# A nanobody interface on a CBS domain-containing protein

The starting design was a 124-residue nanobody directed against a CBS domain-containing protein, and the model could not say with confidence how it sat there. All structures and binding effects described here were computed rather than measured, and would have to be confirmed by experiment.

Target sequence: MTPVLTQHPAKAHAPHIRDDMTVEVALSLMAGARVDHLVLCDGDDQSTGVITLARLTVLRDAPTYTDRVRLRDVPVG

Starting nanobody: QVQLQESGGGLVQTGGSLRLSCKASGRISSFAYIAWSRQAPGKQREFVASIFGENGKTYYSGSVKGRFTVSRDNAKETVYLQMNDLKPEDSAVYYCAAARDLSVSLSERSLWYWGRGTQVTVSS

Co-folded model of the target and the binder:
């Protein structure tokens, strides 16, 4: 059985992103896809939570922010 | 089957410029997301810049903002990365990657189409 045609684009959830990707990539994705959150996944593609545009925007504006901050290092809320 | 090929890398002096190209064997407009990343020896791969196929929205990492410009030419099926005011810390292999849609996890090892990379070396 091949992976089937299981897609439901109209009901697609927020894009998924691995938690080893950076905040910069997440912000890039949200801006282009015009979404306000992403589903976080771990290395086994298990959903581990949701990260929001609002939270990442606050983080990016902080004086300690760098473009190397990874999603796994962002406090969950 | 879509293939991506980077080109335009080379050796350049500090302060110089290069333009990288990412050509697709299919239609570049069919990708929802196209990004440039780079990896220097001993370092993690890092995001550089991105452009969305539908609305052309661009995004840049803080380390390259103001110096690099990503653009797309659908007639030539090519995405460009214009790199100006190059610094030694920009030396890396530059990769382009594209996702056809966003229903799968965005990761280095997901269903992305990746190129082989092009070397950029910026000398003192």
């Amino acid at each position: 059985m091949t992976p089937v045609l299981t897609q439901h684009p109209a009901k697609a959830h927020a894009p998924h992103i691995r938690d080893d990707m950076t905040v910069e990539v997440a912000l890039s994705l949200m801006a282009g896809a015009r979404v306000d959150h992403l589903v976080l996944c771990d290395g086994d593609d298990q959903s581990t939570g949701v990260i929001t545009l609002a939270r990442l925007t606050v983080l990016r504006d902080a004086p300690t922010y760098t473009d190397r901050v990874r999603l796994r290092d962002v406090p969950v809320g | 089957q879509v293939q991506l090929q980077e080109s335009g890398g080379g050796l350049v002096q500090t302060g110089g410029s290069l333009r990288l190209s990412c050509k697709a064997s299919g239609r570049i407009s069919s990708f929802a997301y196209i990004a440039w990343s780079r990896q220097a020896p001993g370092k993690q791969r890092e995001f550089v810049a991105s452009i969305f196929g539908e609305n052309g929205k661009t995004y840049y990492s803080g380390s390259v903002k103001g110096r690099f410009t990503v653009s797309r030419d659908n007639a030539k099926e090519t995405v460009y990365l214009q790199m100006n005011d190059l610094k030694p810390e920009d030396s890396a292999v530059y990769y382009c990657a594209a996702a056809r849609d966003l229903s799968v996890s965005l990761s280095e090892r997901s269903l992305w189409y990746w190129g082989r990379g092009t070397q950029v070396t910026v000398s003192s």

Residues are numbered sequentially along each chain, without an antibody scheme. Each mutant was built from and compared with the current lead, initially the starting design.

## Side chains across the CDR loops

The first mutant combined Y to Q at position 59 in CDR2 with S to G at position 107 in CDR3, neither of which had established contacts. It was predicted to bind more weakly. Its placement stayed uncertain, leaving no contacts to explain the decline.

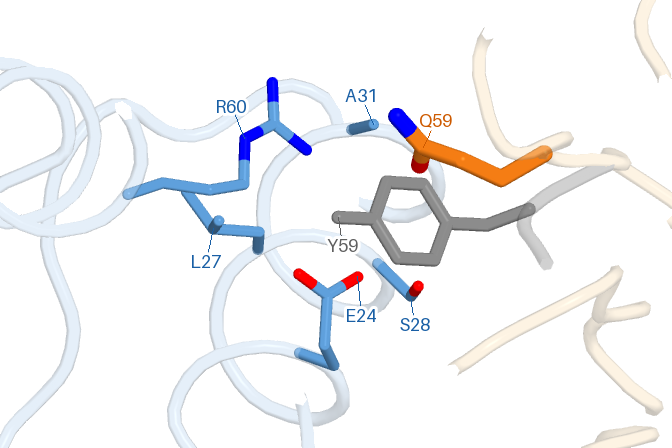
Y to Q at position 59 near target L27, S28 and R60, with the old side chain gray, the new one orange and target residues blue. These views use one predicted model apiece and draw its polar contacts as dashes; the discussion ignores those that don't recur across predictions.

The mutation S to D at position 107 put a negative charge on CDR3. Predicted binding was reduced, and again no reliable pose emerged.

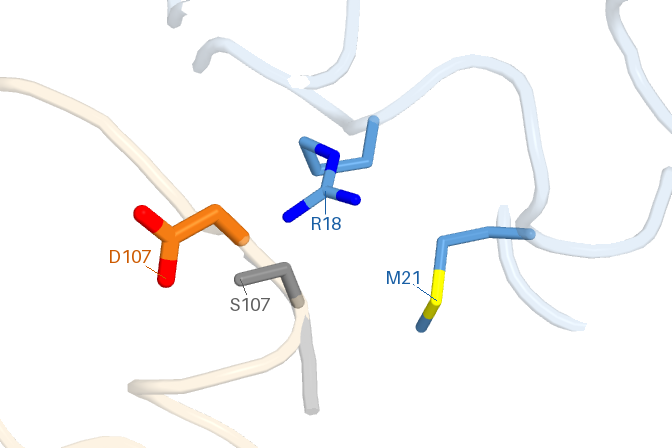
S to D at position 107, with target R18 and M21.

In CDR1, Y to R at position 33 exchanged a ring with no known partner for a flexible cation. This mutant came out behind in the prediction and still lacked a definite binding site.

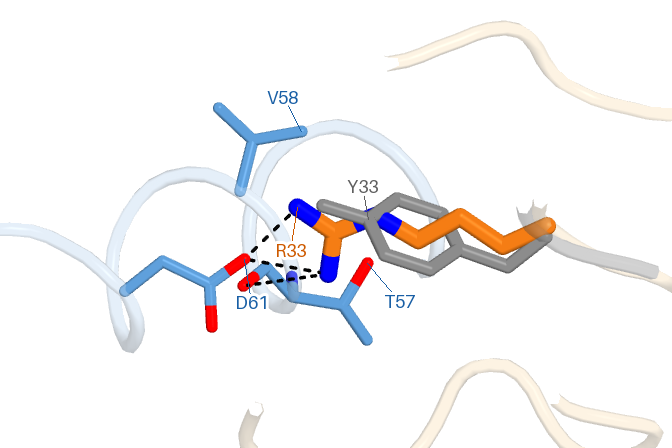
Y to R at position 33, the old binder overlaid on the new pose, with target T57, V58 and D61.

Two CDR3 residues, also without assigned contacts, were enlarged by S to I at position 105 and L to Y at position 106. Predicted binding was essentially unchanged and the pose unresolved, so the starting design remained the current lead.

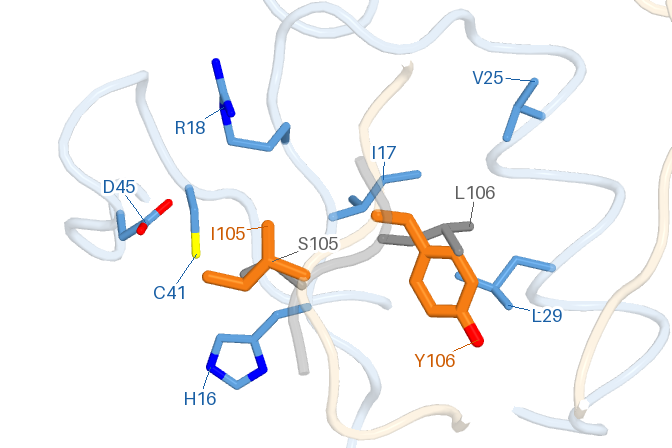
S to I at position 105 and L to Y at position 106, with target H16, I17, R18 and L29.

S to I at position 105 was then paired with W to G at position 112, further along CDR3. This mutant was predicted to bind more tightly and became the current lead. It adopted a defined pose, with I105 against the target's H16–R18 strand, C41 and D45, while G112 made no lasting contact. The branched nonpolar side chain may have anchored the loop, and losing the tryptophan may have let it rearrange, but neither mutation was tested alone.

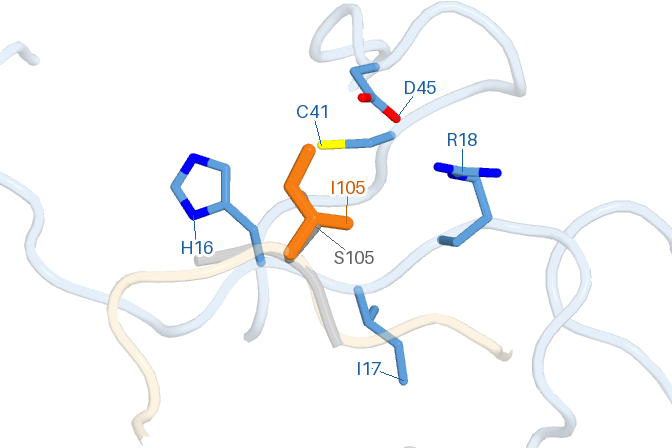
S to I at position 105, with target H16, I17, R18, C41 and D45.

Y to F at position 59 removed a hydroxyl from a residue that lay against L27 and S28 of a target helix and hydrogen-bonded to target R60. Predicted binding improved, and the mutation was kept. F59 still touched all three residues, without the hydrogen bond. The ring therefore seemed to be the useful part, and the hydroxyl may not have repaid the cost of shedding its water.

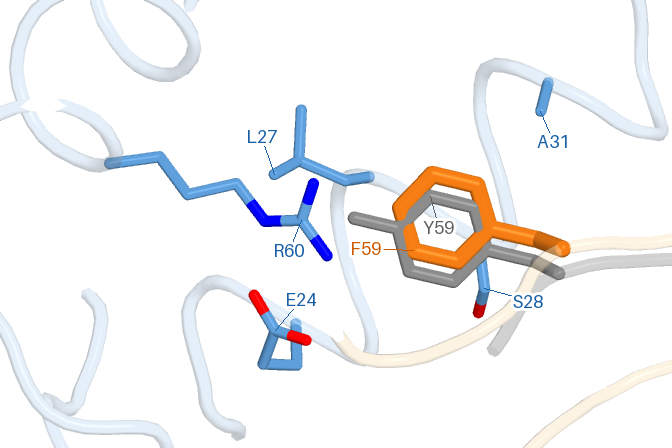
Y to F at position 59, with target L27, S28 and R60.

## Contacts along the target's strand and helix

S to Y at position 107 enlarged a small residue resting on target R18. The mutant was far less likely to bind, by the model, and lost its defined pose. There may have been too little room for a ring beside the strand.

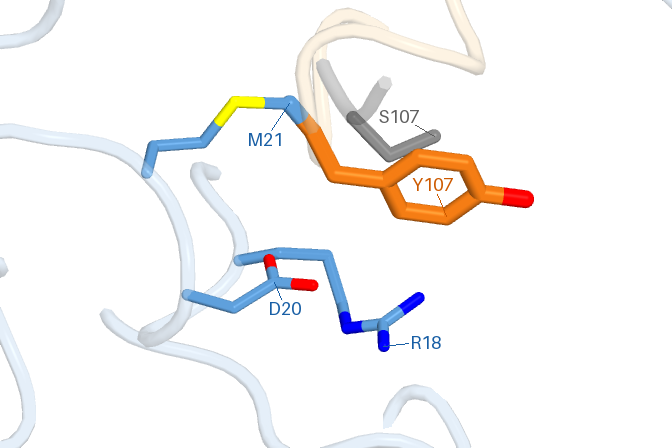
S to Y at position 107, with target R18, D20 and M21.

The next mutant carried Y to L at position 33 and I to L at position 105. Y33 had leaned on and hydrogen-bonded to target S28, and I105 had covered the patch around the strand and C41. Predicted binding fell sharply, with no dependable placement. Leucine lacks tyrosine's hydroxyl and branches differently from isoleucine, so either mutation could have been responsible.

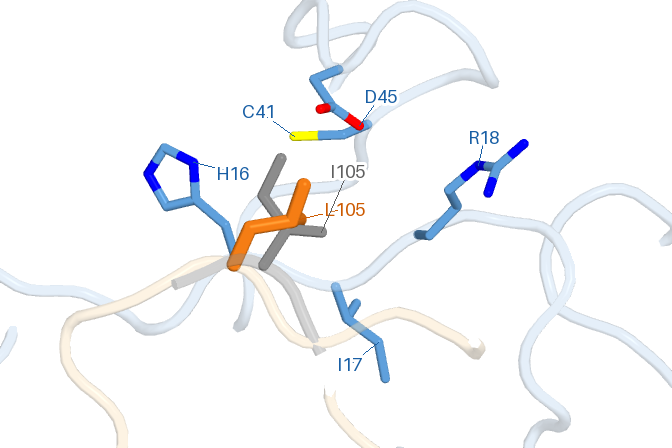
I to L at position 105, with target H16, I17, R18, C41 and D45.

Y to N at position 33 altered the S28 contact again, this time alongside L to V at position 106. L106 had formed backbone hydrogen bonds with target H16 and R18 while its side chain met I17 and L29. The pair came out far behind in the prediction and could not be placed reliably. Both replacements were shorter and perhaps failed to reach their partners.

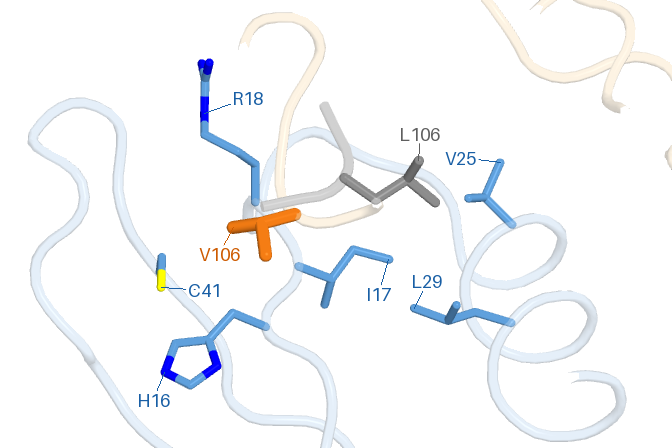
L to V at position 106, with target H16, I17, R18 and L29.

F to P at position 59 and S to G at position 107 removed side chains touching target L27, S28 and R60, and target R18, respectively. The mutant was predicted to bind much more weakly, and its pose became uncertain. Proline could have distorted the backbone and glycine loosened CDR3, although their effects were not separable.

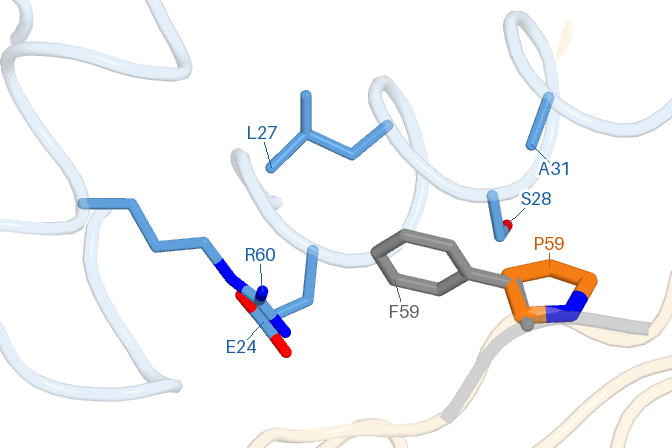
F to P at position 59, the mutant overlaid on the earlier pose, with target L27, S28 and R60.

L to R at position 102 charged a CDR3 residue that lay against target L29. Predicted binding was greatly reduced, and no settled pose remained. A charged group was probably a poor partner for this nonpolar part of the helix.

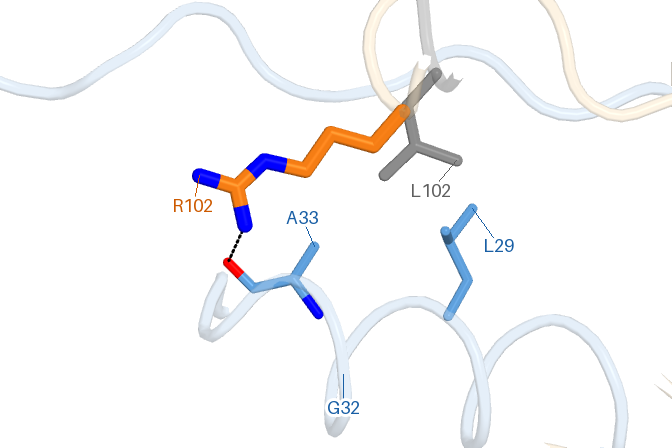
L to R at position 102, with target L29, G32 and A33.

## CDR2 and CDR3 around the helix

K to R at position 57 was combined with F to L at position 59. The lysine had touched target A31 and G32, and the phenylalanine L27, S28 and R60. By the model, this mutant was much less likely to bind, and it had no clear placement. Either the bulkier cation or the loss of the flat ring could have unsettled CDR2.

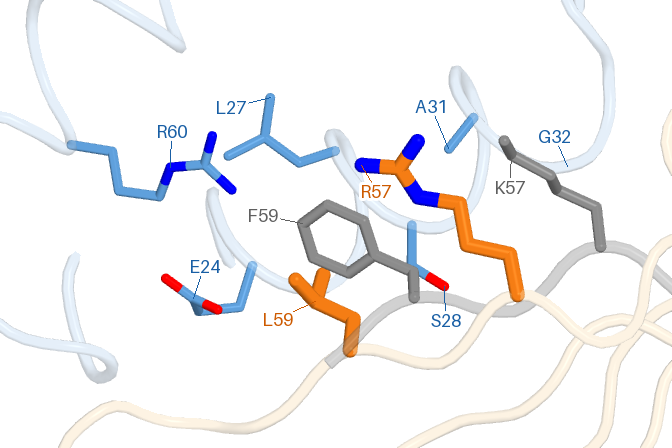
K to R at position 57 and F to L at position 59, with target L27, S28, A31, G32 and R60.

K to R at position 57 was next joined by L to V at position 102, which shortened a residue touching target L29. This combination came out ahead in the prediction and became the current lead. R57 hydrogen-bonded to the backbone of target A31 and reached G32 and R34, despite the latter's like charge, while V102 kept the L29 contact. The new hydrogen bond may have helped. Since arginine was tolerated here, the previous loss more probably arose at position 59.

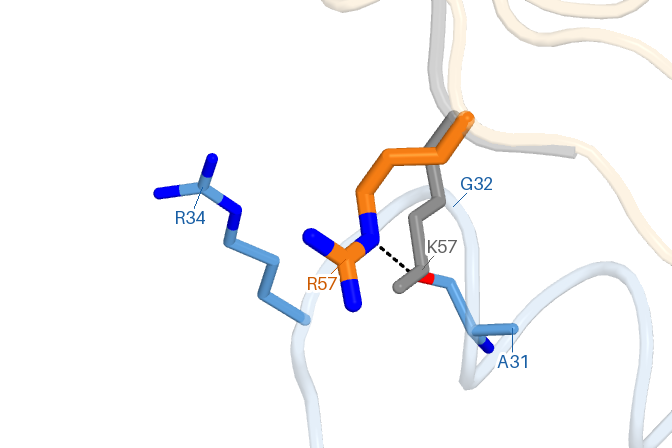
K to R at position 57, with target A31, G32 and R34.

R to Y at position 57 and L to Y at position 106 placed rings at the contact with target A31, G32 and R34 and at the one with I17 and L29. Predicted binding dropped steeply. Y57 touched A31 and G32 without the hydrogen bond, and Y106 kept its backbone pairing but traded L29 for V25. Nanobody S50 and F52 gained contacts with target S28, while Y33 lost its packing there, F52 left target A33 and F59 left target R60. The rings seemed to have shifted the fit along the helix.

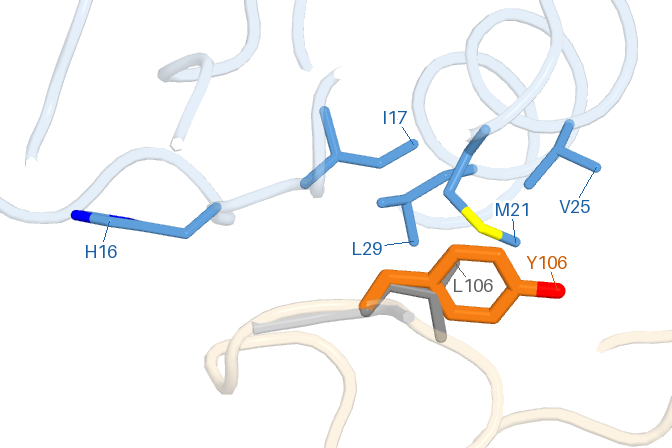
L to Y at position 106, with target H16, I17, V25 and L29.

V to L at position 102 and L to I at position 106 reshaped two residues that both touched target L29. The mutant was predicted to bind more tightly, and both mutations were carried forward. I106 preserved the backbone pairing and the I17 and L29 contacts, L102 only grazed target P15, L29 and A33, and nanobody Y33 now reached L29. Isoleucine's preference for extended backbones may have steadied the pairing, though its contribution was not isolated.

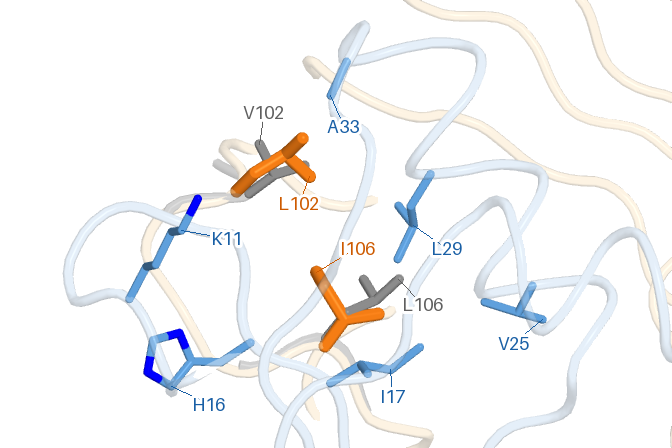
V to L at position 102 and L to I at position 106, with target H16, I17, L29 and A33.

F to Y at position 59 and I to L at position 106 restored two starting residues, one facing target L27, S28 and R60, the other the strand and L29. The result fell far behind in the prediction. Y59 regained its R60 hydrogen bond and added A31, L106 kept the same partners, and L102 settled against L29. In the framework, however, E46 lost a salt bridge to target R68 and S63 a hydrogen bond to target D67. A small local change may thus have tilted the whole nanobody.

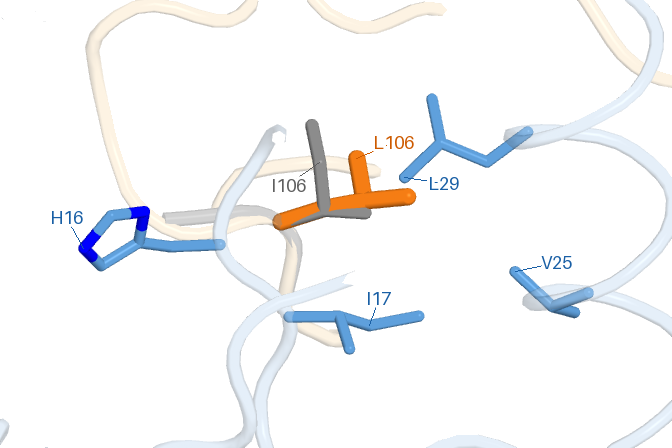
I to L at position 106, with target H16, I17, V25 and L29.

A to L at position 99 enlarged a CDR3 residue with no steady target contact. Predicted binding was improved, making this mutant the current lead. L99 only brushed target L29, which nanobody F52 no longer touched, so the contacts did not explain the gain.

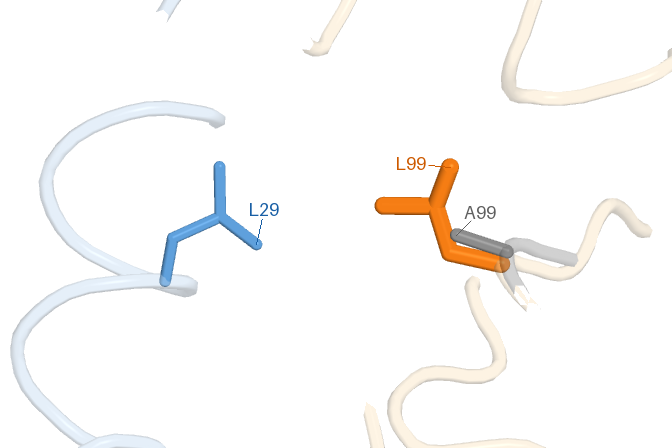
A to L at position 99, with target L29.

F to P at position 52 removed a ring from target G32 and A33, while I to F at position 105 introduced one at the patch around the strand and C41. This mutant was predicted to bind far more weakly and had no reliable pose. Either a disrupted CDR2 or crowding beside the strand could have accounted for this.

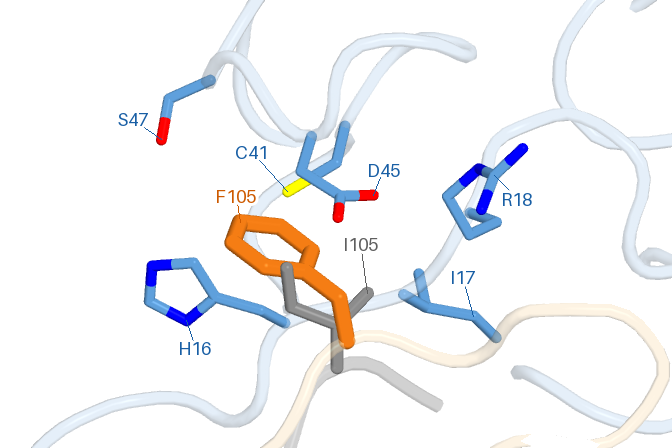
I to F at position 105, the mutant overlaid on the earlier pose, with target H16, I17, R18, C41 and D45.

## The interface as a whole

The best design was the mutant that introduced L99. It also carried R57, F59, I105, I106 and G112, with position 102 back at leucine. It had a confidently modelled interface and was predicted to bind far more tightly than the starting design.

Final nanobody: QVQLQESGGGLVQTGGSLRLSCKASGRISSFAYIAWSRQAPGKQREFVASIFGENGRTFYSGSVKGRFTVSRDNAKETVYLQMNDLKPEDSAVYYCAALRDLSVIISERSLGYWGRGTQVTVSS

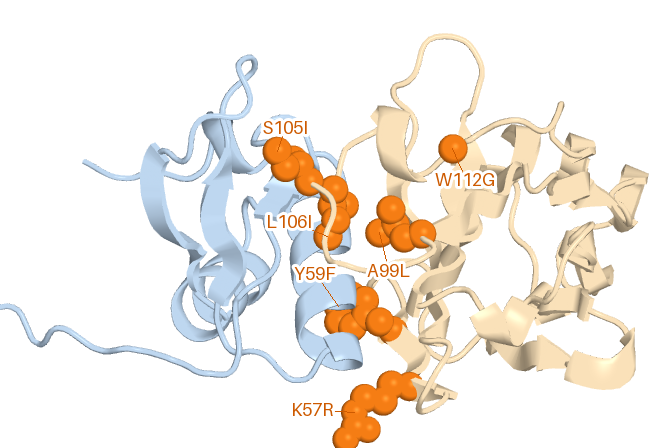
The final complex, with the target pale blue, the nanobody pale orange and side chains that differ from the start as orange spheres.

Along the target's H16–R18 strand, the predictions favored a CDR3 paired backbone to backbone, with branched nonpolar isoleucines at 105 and 106 and a small serine at 107. Along the helix, they favored aromatic residues: Y33 at target S28 and L29, F52 at G32 and A33, and F59, without a hydroxyl, at L27, S28 and R60. Arginine suited position 57 despite nearby target R34, and aliphatic side chains suited 99 and 102. Nanobody F47, N55, Y60 and S63 added contacts whose importance was not tested.

The predictions argued against arginine at 102 and tyrosine at 107. Less certainly, because the mutations mostly came in pairs or preceded a defined pose, they also disfavored rings at 105 and 106, prolines at 52 and 59, and the loss of the aromatic side chain at 33 or 59.